Substitutions in a minibinder against thioredoxin

The target is thioredoxin from Gammaproteobacteria: MTNQVIKLNDQNFESLNKKDAKLVVRLWAEWCAPCQMMSPIYEQVADNLADENIIMGELNIDDFPSVAAKLAVRSIPTVVVFKNGKEINRSVGMMPAPELQALILKD

The starting minibinder is: MKEKDRKALRRDVASAADEKEMFSIIERFLYENGYSDDLDEEDYEMLIRIARKNDYEKAADYYERQLKFFLAAQ

Predicted complex (target, then binder):
Amino acid sequence: MTNQVIKLNDQNFESLNKKDAKLVVRLWAEWCAPCQMMSPIYEQVADNLADENIIMGELNIDDFPSVAAKLAVRSIPTVVVFKNGKEINRSVGMMPAPELQALILKD
Amino acid sequence: MKEKDRKALRRDVASAADEKEMFSIIERFLYENGYSDDLDEEDYEMLIRIARKNDYEKAADYYERQLKFFLAAQ
């Protein structure tokens, strides 16, 4: 079973962030061509981490701007990693799959 | 962005065969040189000009909207 990327909204972002798992959030928008180019990279990383206790999510900043503002996102793509409801890592811009995977696994 | 890095980026982009390759070159350059979260309005304006000079409409639209998003988040 591949690890599906969950479509986040303002409600499930909060509830998933309370779970005993890392929550990874990719911020994107339709107008962001680099975000589209990143999608297969993000999906590959999600598949690679399918056996980990990690929730892979994505959030459209045009649909849910309050969440993007709460996370102080100024550009996309951006990936934010949460553990125990707290941000522990983030990256801005595209990055290769191995480096993205290392970002997510870092404590 | 430092002027030497702007010149290097322009040289790297000149080798792009299409819009997708230009995006890859720019994004990799920004990541590798630590600029991905350190661009200002002038940097975005340069990226817009590069995209327009090469008739890359999707890239121009992206950097224009990114600039607007960046300014709104200030």
């Amino acid at each position: 079973m591949t690890n599906q990327v969950i479509k986040l909204n303002d409600q499930n972002f909060e509830s998933l962030n309370k779970k005993d798992a890392k929550l990874v959030v990719r911020l994107w928008a339709e107008w962001c061509a680099p975000c589209q180019m990143m999608s297969p990279i993000y999906e590959q990383v999600a598949d690679n981490l399918a056996d980990e206790n990690i929730i892979m999510g994505e959030l459209n900043i045009d649909d849910f701007p309050s969440v993007a503002a709460k996370l102080a996102v100024r550009s996309i793509p951006t990936v934010v990693v949460f553990k125990n409801g707290k941000e522990i890592n983030r990256s801005v811009g595209m990055m290769p799959a191995p480096e993205l995977q290392a970002l997510i696994l870092k404590d | 962005m430092k002027e030497k890095d702007r010149k290097a980026l322009r040289r790297d982009v000149a080798s792009a065969a299409d819009e997708k390759e230009m995006f890859s070159i720019i994004e990799r350059f920004l990541y590798e040189n630590g600029y991905s979260d350190d661009l200002d309005e002038e940097d975005y304006e340069m990226l817009i000009r590069i995209a327009r000079k090469n008739d890359y409409e999707k890239a121009a639209d992206y950097y224009e909207r990114q600039l607007k998003f960046f300014l709104a988040a200030q």

All structures and binding effects here are model predictions, so experiments could show something different.

1. R65H is predicted to bind about as well as the starting design, which remains the running best. In helix 4 of the binder, arginine and histidine both rest against target Trp31, so this contact does not seem to require arginine.

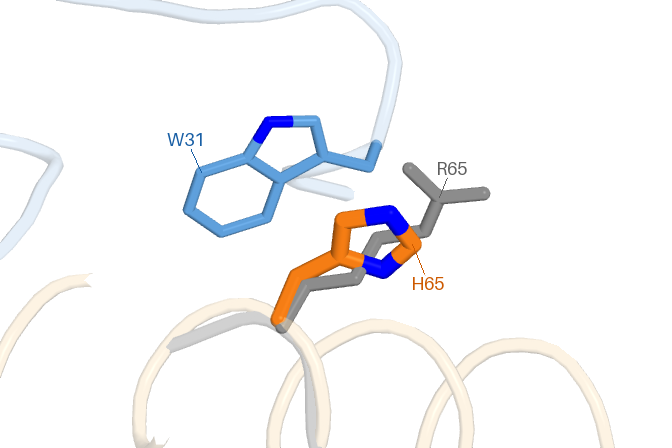
R65H beside target Trp31, with the old side chain in gray, the new one in orange and the target in blue. The close-ups each come from a single predicted structure, whose polar contacts are dashed; the description keeps to bonds found in a majority of the models.

2. F69I is expected to be a far weaker binder. Phe69 in helix 4 lies against target Ile61, Val73, Arg74 and Ser75. The smaller isoleucine may fill that patch poorly in this sequence, but the candidate cannot be placed reliably on the target, so there are no new contacts to compare.

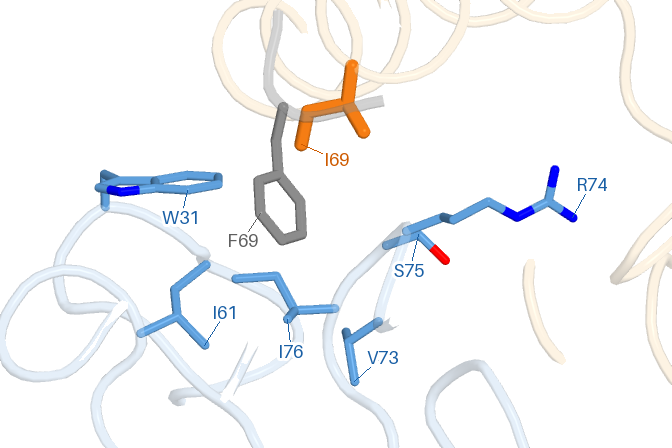
F69I with target Trp31, Ile61 and Val73 through Ile76.

3. With F23S, the design is predicted to bind worse. Phe23 in helix 2 covers target Ala33, Pro34 and Met37, whereas serine only grazes Met37. Binder Phe70 also loses contact with target Arg74. A small polar side chain probably leaves too much of the hydrophobic patch uncovered.

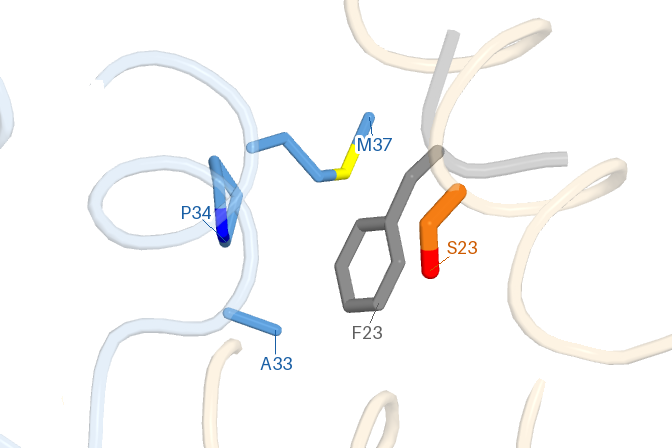
F23S with target Ala33, Pro34 and Met37.

4. Y62H gives a candidate expected to be a weaker binder. Tyr62 in helix 4 sits against target Trp31, Cys32 and Pro34 and hydrogen bonds to the backbone of Ile76. Histidine keeps the packing but bonds to the Trp31 backbone instead, which suggests that tyrosine's reach to Ile76 matters.

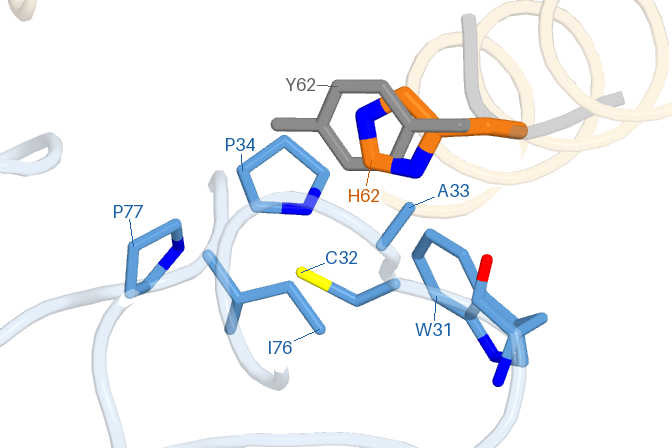
Y62H with target Trp31 through Pro34, Ile76 and Pro77.

5. Y62W is predicted to bind much worse, and no dependable binding arrangement emerges. Tryptophan is bulkier than tyrosine and lacks its hydroxyl, so it plausibly cannot reproduce the fit between target Pro34 and Ile76. An aromatic ring alone appears insufficient here.

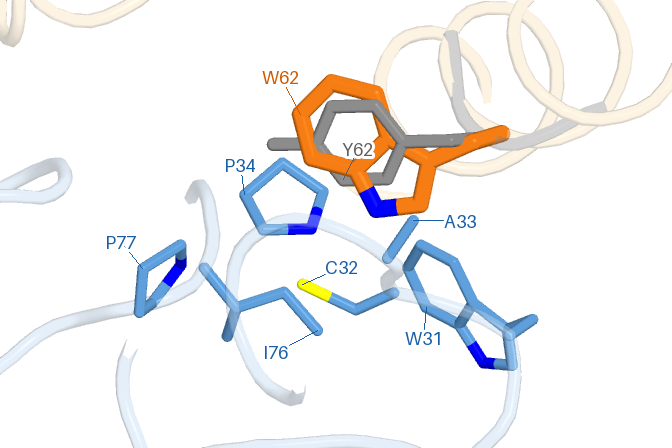
Y62W with target Trp31 through Pro34, Ile76 and Pro77.

6. D37P, in a binder loop, is expected to make a weaker binder. Aspartate forms a salt bridge with target Arg74 and touches Val92. Proline keeps only the Val92 contact, and neighboring binder Ser36 stops packing there. Both the missing charge and a stiffer loop could contribute.

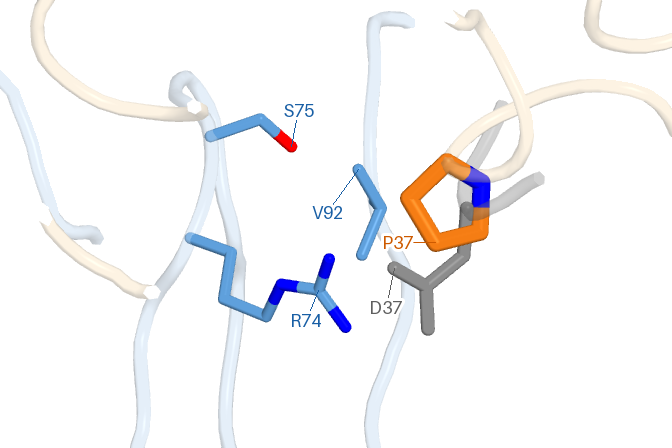
D37P with target Arg74, Ser75 and Val92.

7. The E27S+Q66R candidate is predicted to bind far worse. Glu27 in helix 2 lies along target Pro34 and Met94, while serine hardly reaches Met94. Gln66 in helix 4 contacts target Ser75 and hydrogen bonds to the Ile76 backbone, while arginine only brushes them. Binder Phe69 gains contact with target Trp31, but binder Tyr31 loses its hold on Met95 and Glu99. Either substitution could be responsible.

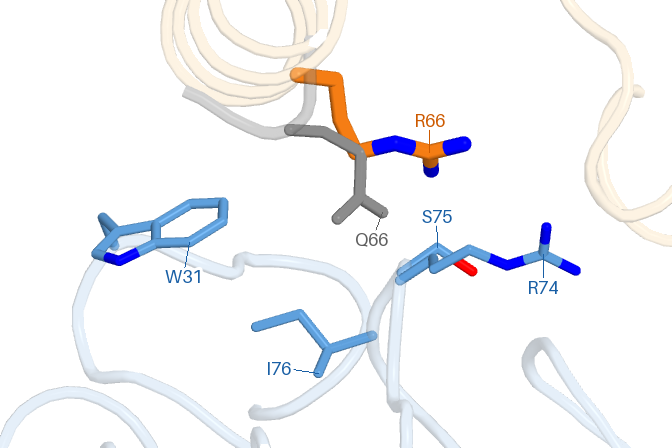
Q66R with target Trp31, Arg74, Ser75 and Ile76.

8. R65Y is expected to be a weaker binder. Tyrosine meets target Trp31 as arginine does, but binder Phe70 loses its contact with target Arg74. The large ring may alter how helix 4 sits.

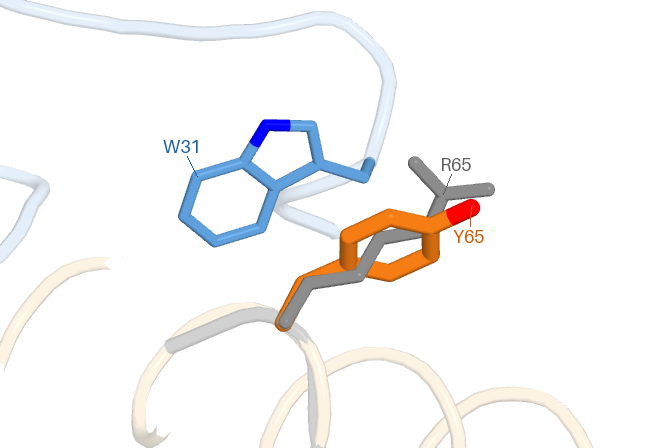
R65Y beside target Trp31.

9. R65F is also predicted to bind worse, leaving the starting design as the running best. Packing against target Trp31 persists, so the contacts do not explain the drop. Together with the tyrosine result, it cautions against assuming that an aromatic side chain beside tryptophan will help.

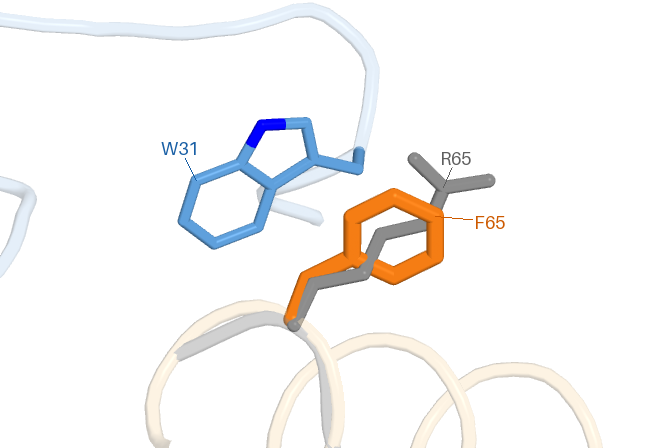
R65F beside target Trp31.

10. Y31R+F69I is predicted to bind better and becomes the running best. In helix 2, Tyr31 touches target Met95 and hydrogen bonds to Glu99. Arginine keeps both neighbors, forms a salt bridge with Glu99 and bonds to the Met94 backbone, as binder Glu27 now does too. Ile69 contacts target Trp31 and Arg74 in place of phenylalanine's broader patch, while binder Asp37 loses its salt bridge to Arg74 and Phe70 its packing there. Since F69I alone fares badly, the new arginine probably drives the gain or makes isoleucine acceptable, though Y31R is not tested alone.

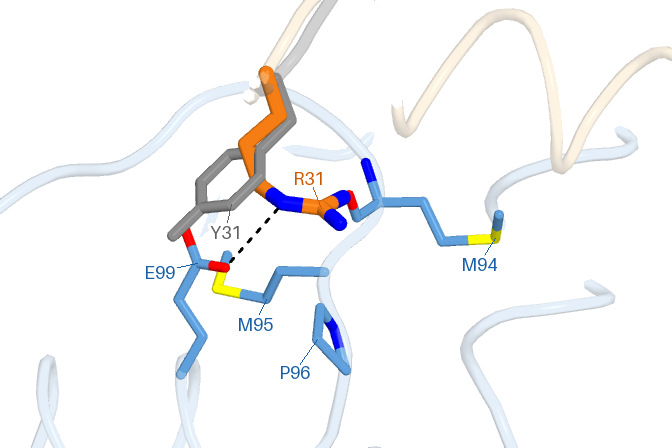
Y31R with target Met94, Met95, Pro96 and Glu99.

11. Adding Y62V+R65M yields what is expected to be a much weaker binder, with no reliable placement on the target. Both original side chains contact target Trp31, and valine cannot replace tyrosine's hydrogen bond to Ile76. Earlier results make position 62 the likelier cause, but the methionine's effect cannot be separated out.

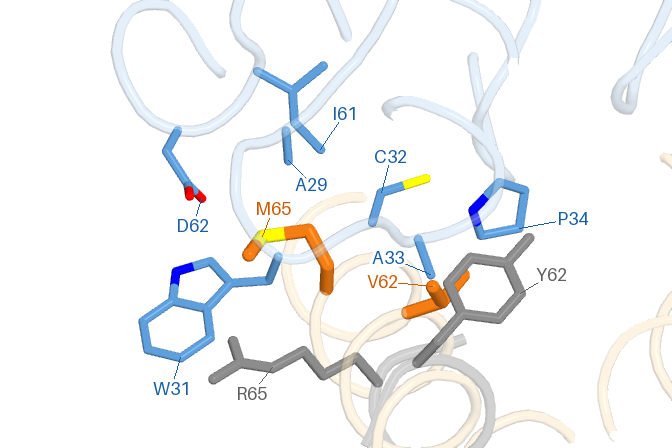
Y62V+R65M with target residues including Trp31, Cys32, Pro34 and Ile61.

12. S36D+Q66V is predicted to bind far worse. In the running best, loop residue Ser36 touches target Val92 and Gln66 touches target Ser75. Aspartate finds no lasting partner, and valine only skims target Trp31. Binder Phe70 gains packing along target Val73 to Ser75, but binder Arg31 and Ile69 lose theirs against Glu99 and Arg74, respectively. The interface seems to shift, and either substitution might cause that.

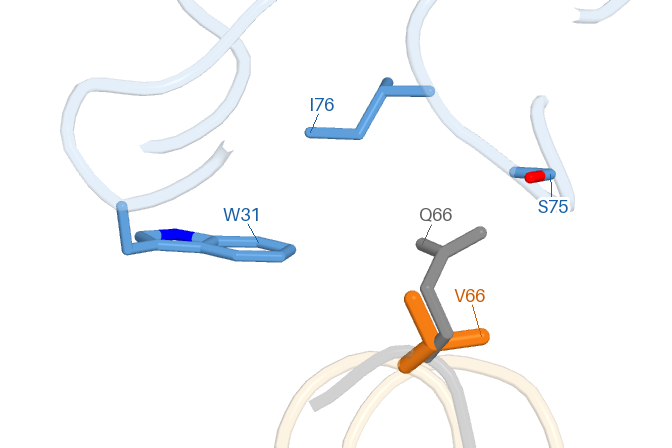
Q66V with target Trp31, Ser75 and Ile76.

13. M22A is expected to be a far weaker binder, and its position on the target is uncertain. Met22 in helix 2 has no consistent contact with the target, so the interface offers no direct explanation. Methionine may support the binder's own fold in a way that the much smaller alanine cannot.

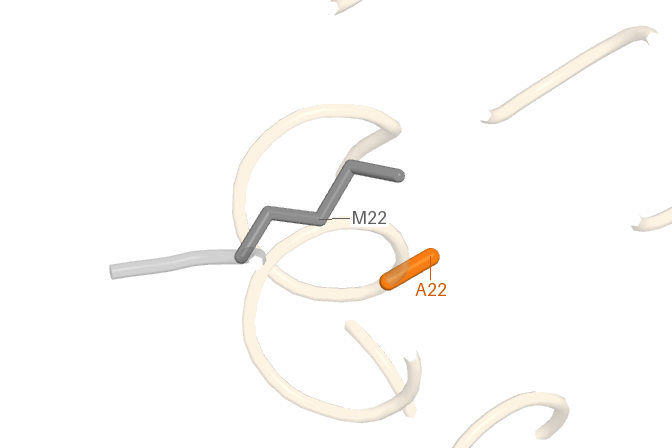
M22A laid onto the earlier design's pose, with no target residue near enough to draw.

14. With Q66N, the design is expected to be a stronger binder, and the substitution is carried forward. Gln66 in the running best only packs against target Ser75. Asparagine retains that contact, adds Trp31 and restores the hydrogen bond to the Ile76 backbone seen at the start. Binder Phe70 also gains a backbone-to-backbone hydrogen bond with target Arg74. The shorter amide may let helix 4 settle more closely against this target loop.

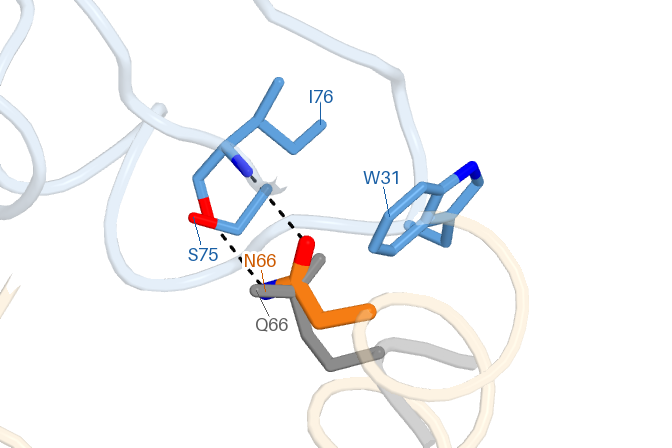
Q66N with target Trp31, Ser75 and Ile76.

15. K20V+R65L is predicted to bind worse. Lys20 in helix 2 rests on target Met37, which the shorter valine scarcely reaches, while Leu65 preserves the contact with target Trp31. Binder Tyr62 gains target Pro77, and binder Glu27 loses its bond to the Met94 backbone. Reduced reach at position 20 is a possible cause, but neither substitution is isolated.

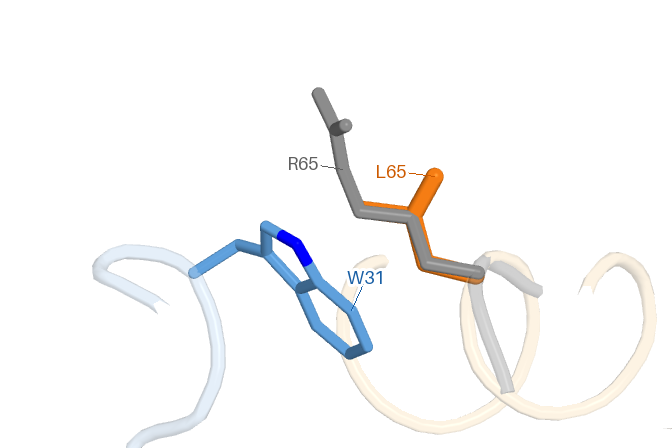
R65L beside target Trp31.

16. F23L is predicted to bind better and joins the running best. Leucine keeps target Pro34 and Met37 while giving up Ala33. Binder Tyr62 gains target Pro77 and binder Glu27 loses its Met94 hydrogen bond, but both changes also occur in the previous candidate, so they do not explain the gain by themselves. Leucine perhaps fits more easily than phenylalanine while supplying the hydrophobic cover that serine lacks.

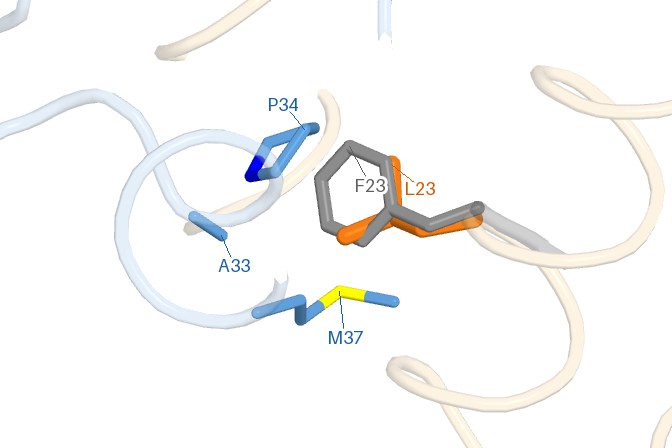
F23L with target Ala33, Pro34 and Met37.

17. R31F+N66L is expected to be a weaker binder and is not kept. Binder Phe31 touches target Met95 and Glu99 but lacks arginine's salt bridge and its bond to the Met94 backbone. Leu66 keeps target Trp31 but loses Ser75 and the Ile76 hydrogen bond. Elsewhere, binder Leu23 loses Pro34, Tyr62 loses Pro77, and Asp37 loses the Arg74 salt bridge that the running best has regained. Hydrophobic packing seems a poor replacement for these polar interactions, though each substitution's share is unknown.

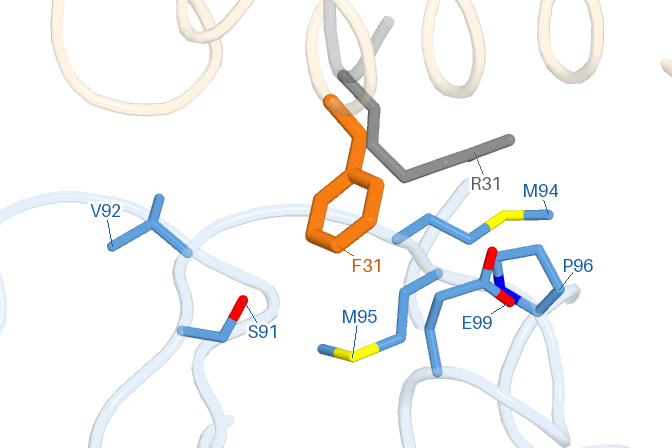
R31F with target residues including Met94, Met95, Pro96 and Glu99.

The best design overall carries F23L+Y31R+Q66N+F69I, has a confidently modelled interface and is predicted to bind far better than the start: MKEKDRKALRRDVASAADEKEMLSIIERFLRENGYSDDLDEEDYEMLIRIARKNDYEKAADYYERNLKIFLAAQ

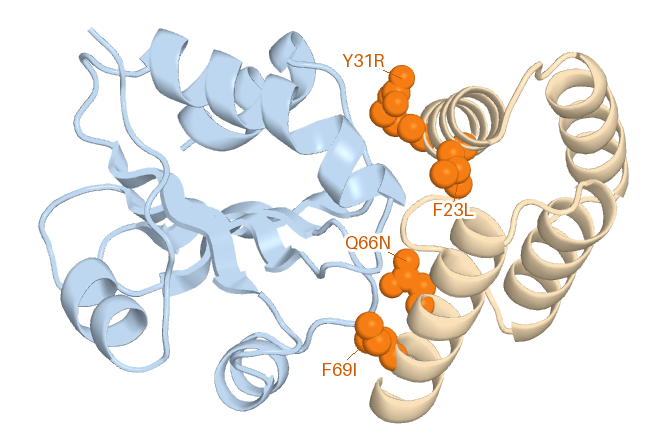
The final complex, with the target in pale blue, the binder in pale orange and the side chains from F23L+Y31R+Q66N+F69I as orange spheres.

For this target, the predictions favor a binder that covers the hydrophobic surface around Trp31, Pro34 and Met37 and makes hydrogen bonds to nearby loop backbones. On binder helix 4, that means tyrosine at 62 and the short amide of asparagine at 66, both touching target Trp31 and bonding to Ile76. Position 65 accepts arginine or histidine, and isoleucine at 69 is supported only alongside binder Arg31.

On helix 2, they favor a medium-sized hydrophobic residue, leucine, at 23, and arginine at 31 to reach target Glu99 and the Met94 backbone. An acidic side chain at binder loop position 37 complements target Arg74. Binder Lys20 and Glu27 look worth keeping, although that evidence comes from paired substitutions.

The predictions argue against replacing binder Tyr62, putting serine at 23 or proline at 37, placing phenylalanine or tyrosine at 65, and trimming Met22 to alanine despite its lack of steady target contact. Arginine, valine and leucine at 66 also deserve caution, since each appears in a pair predicted to bind worse.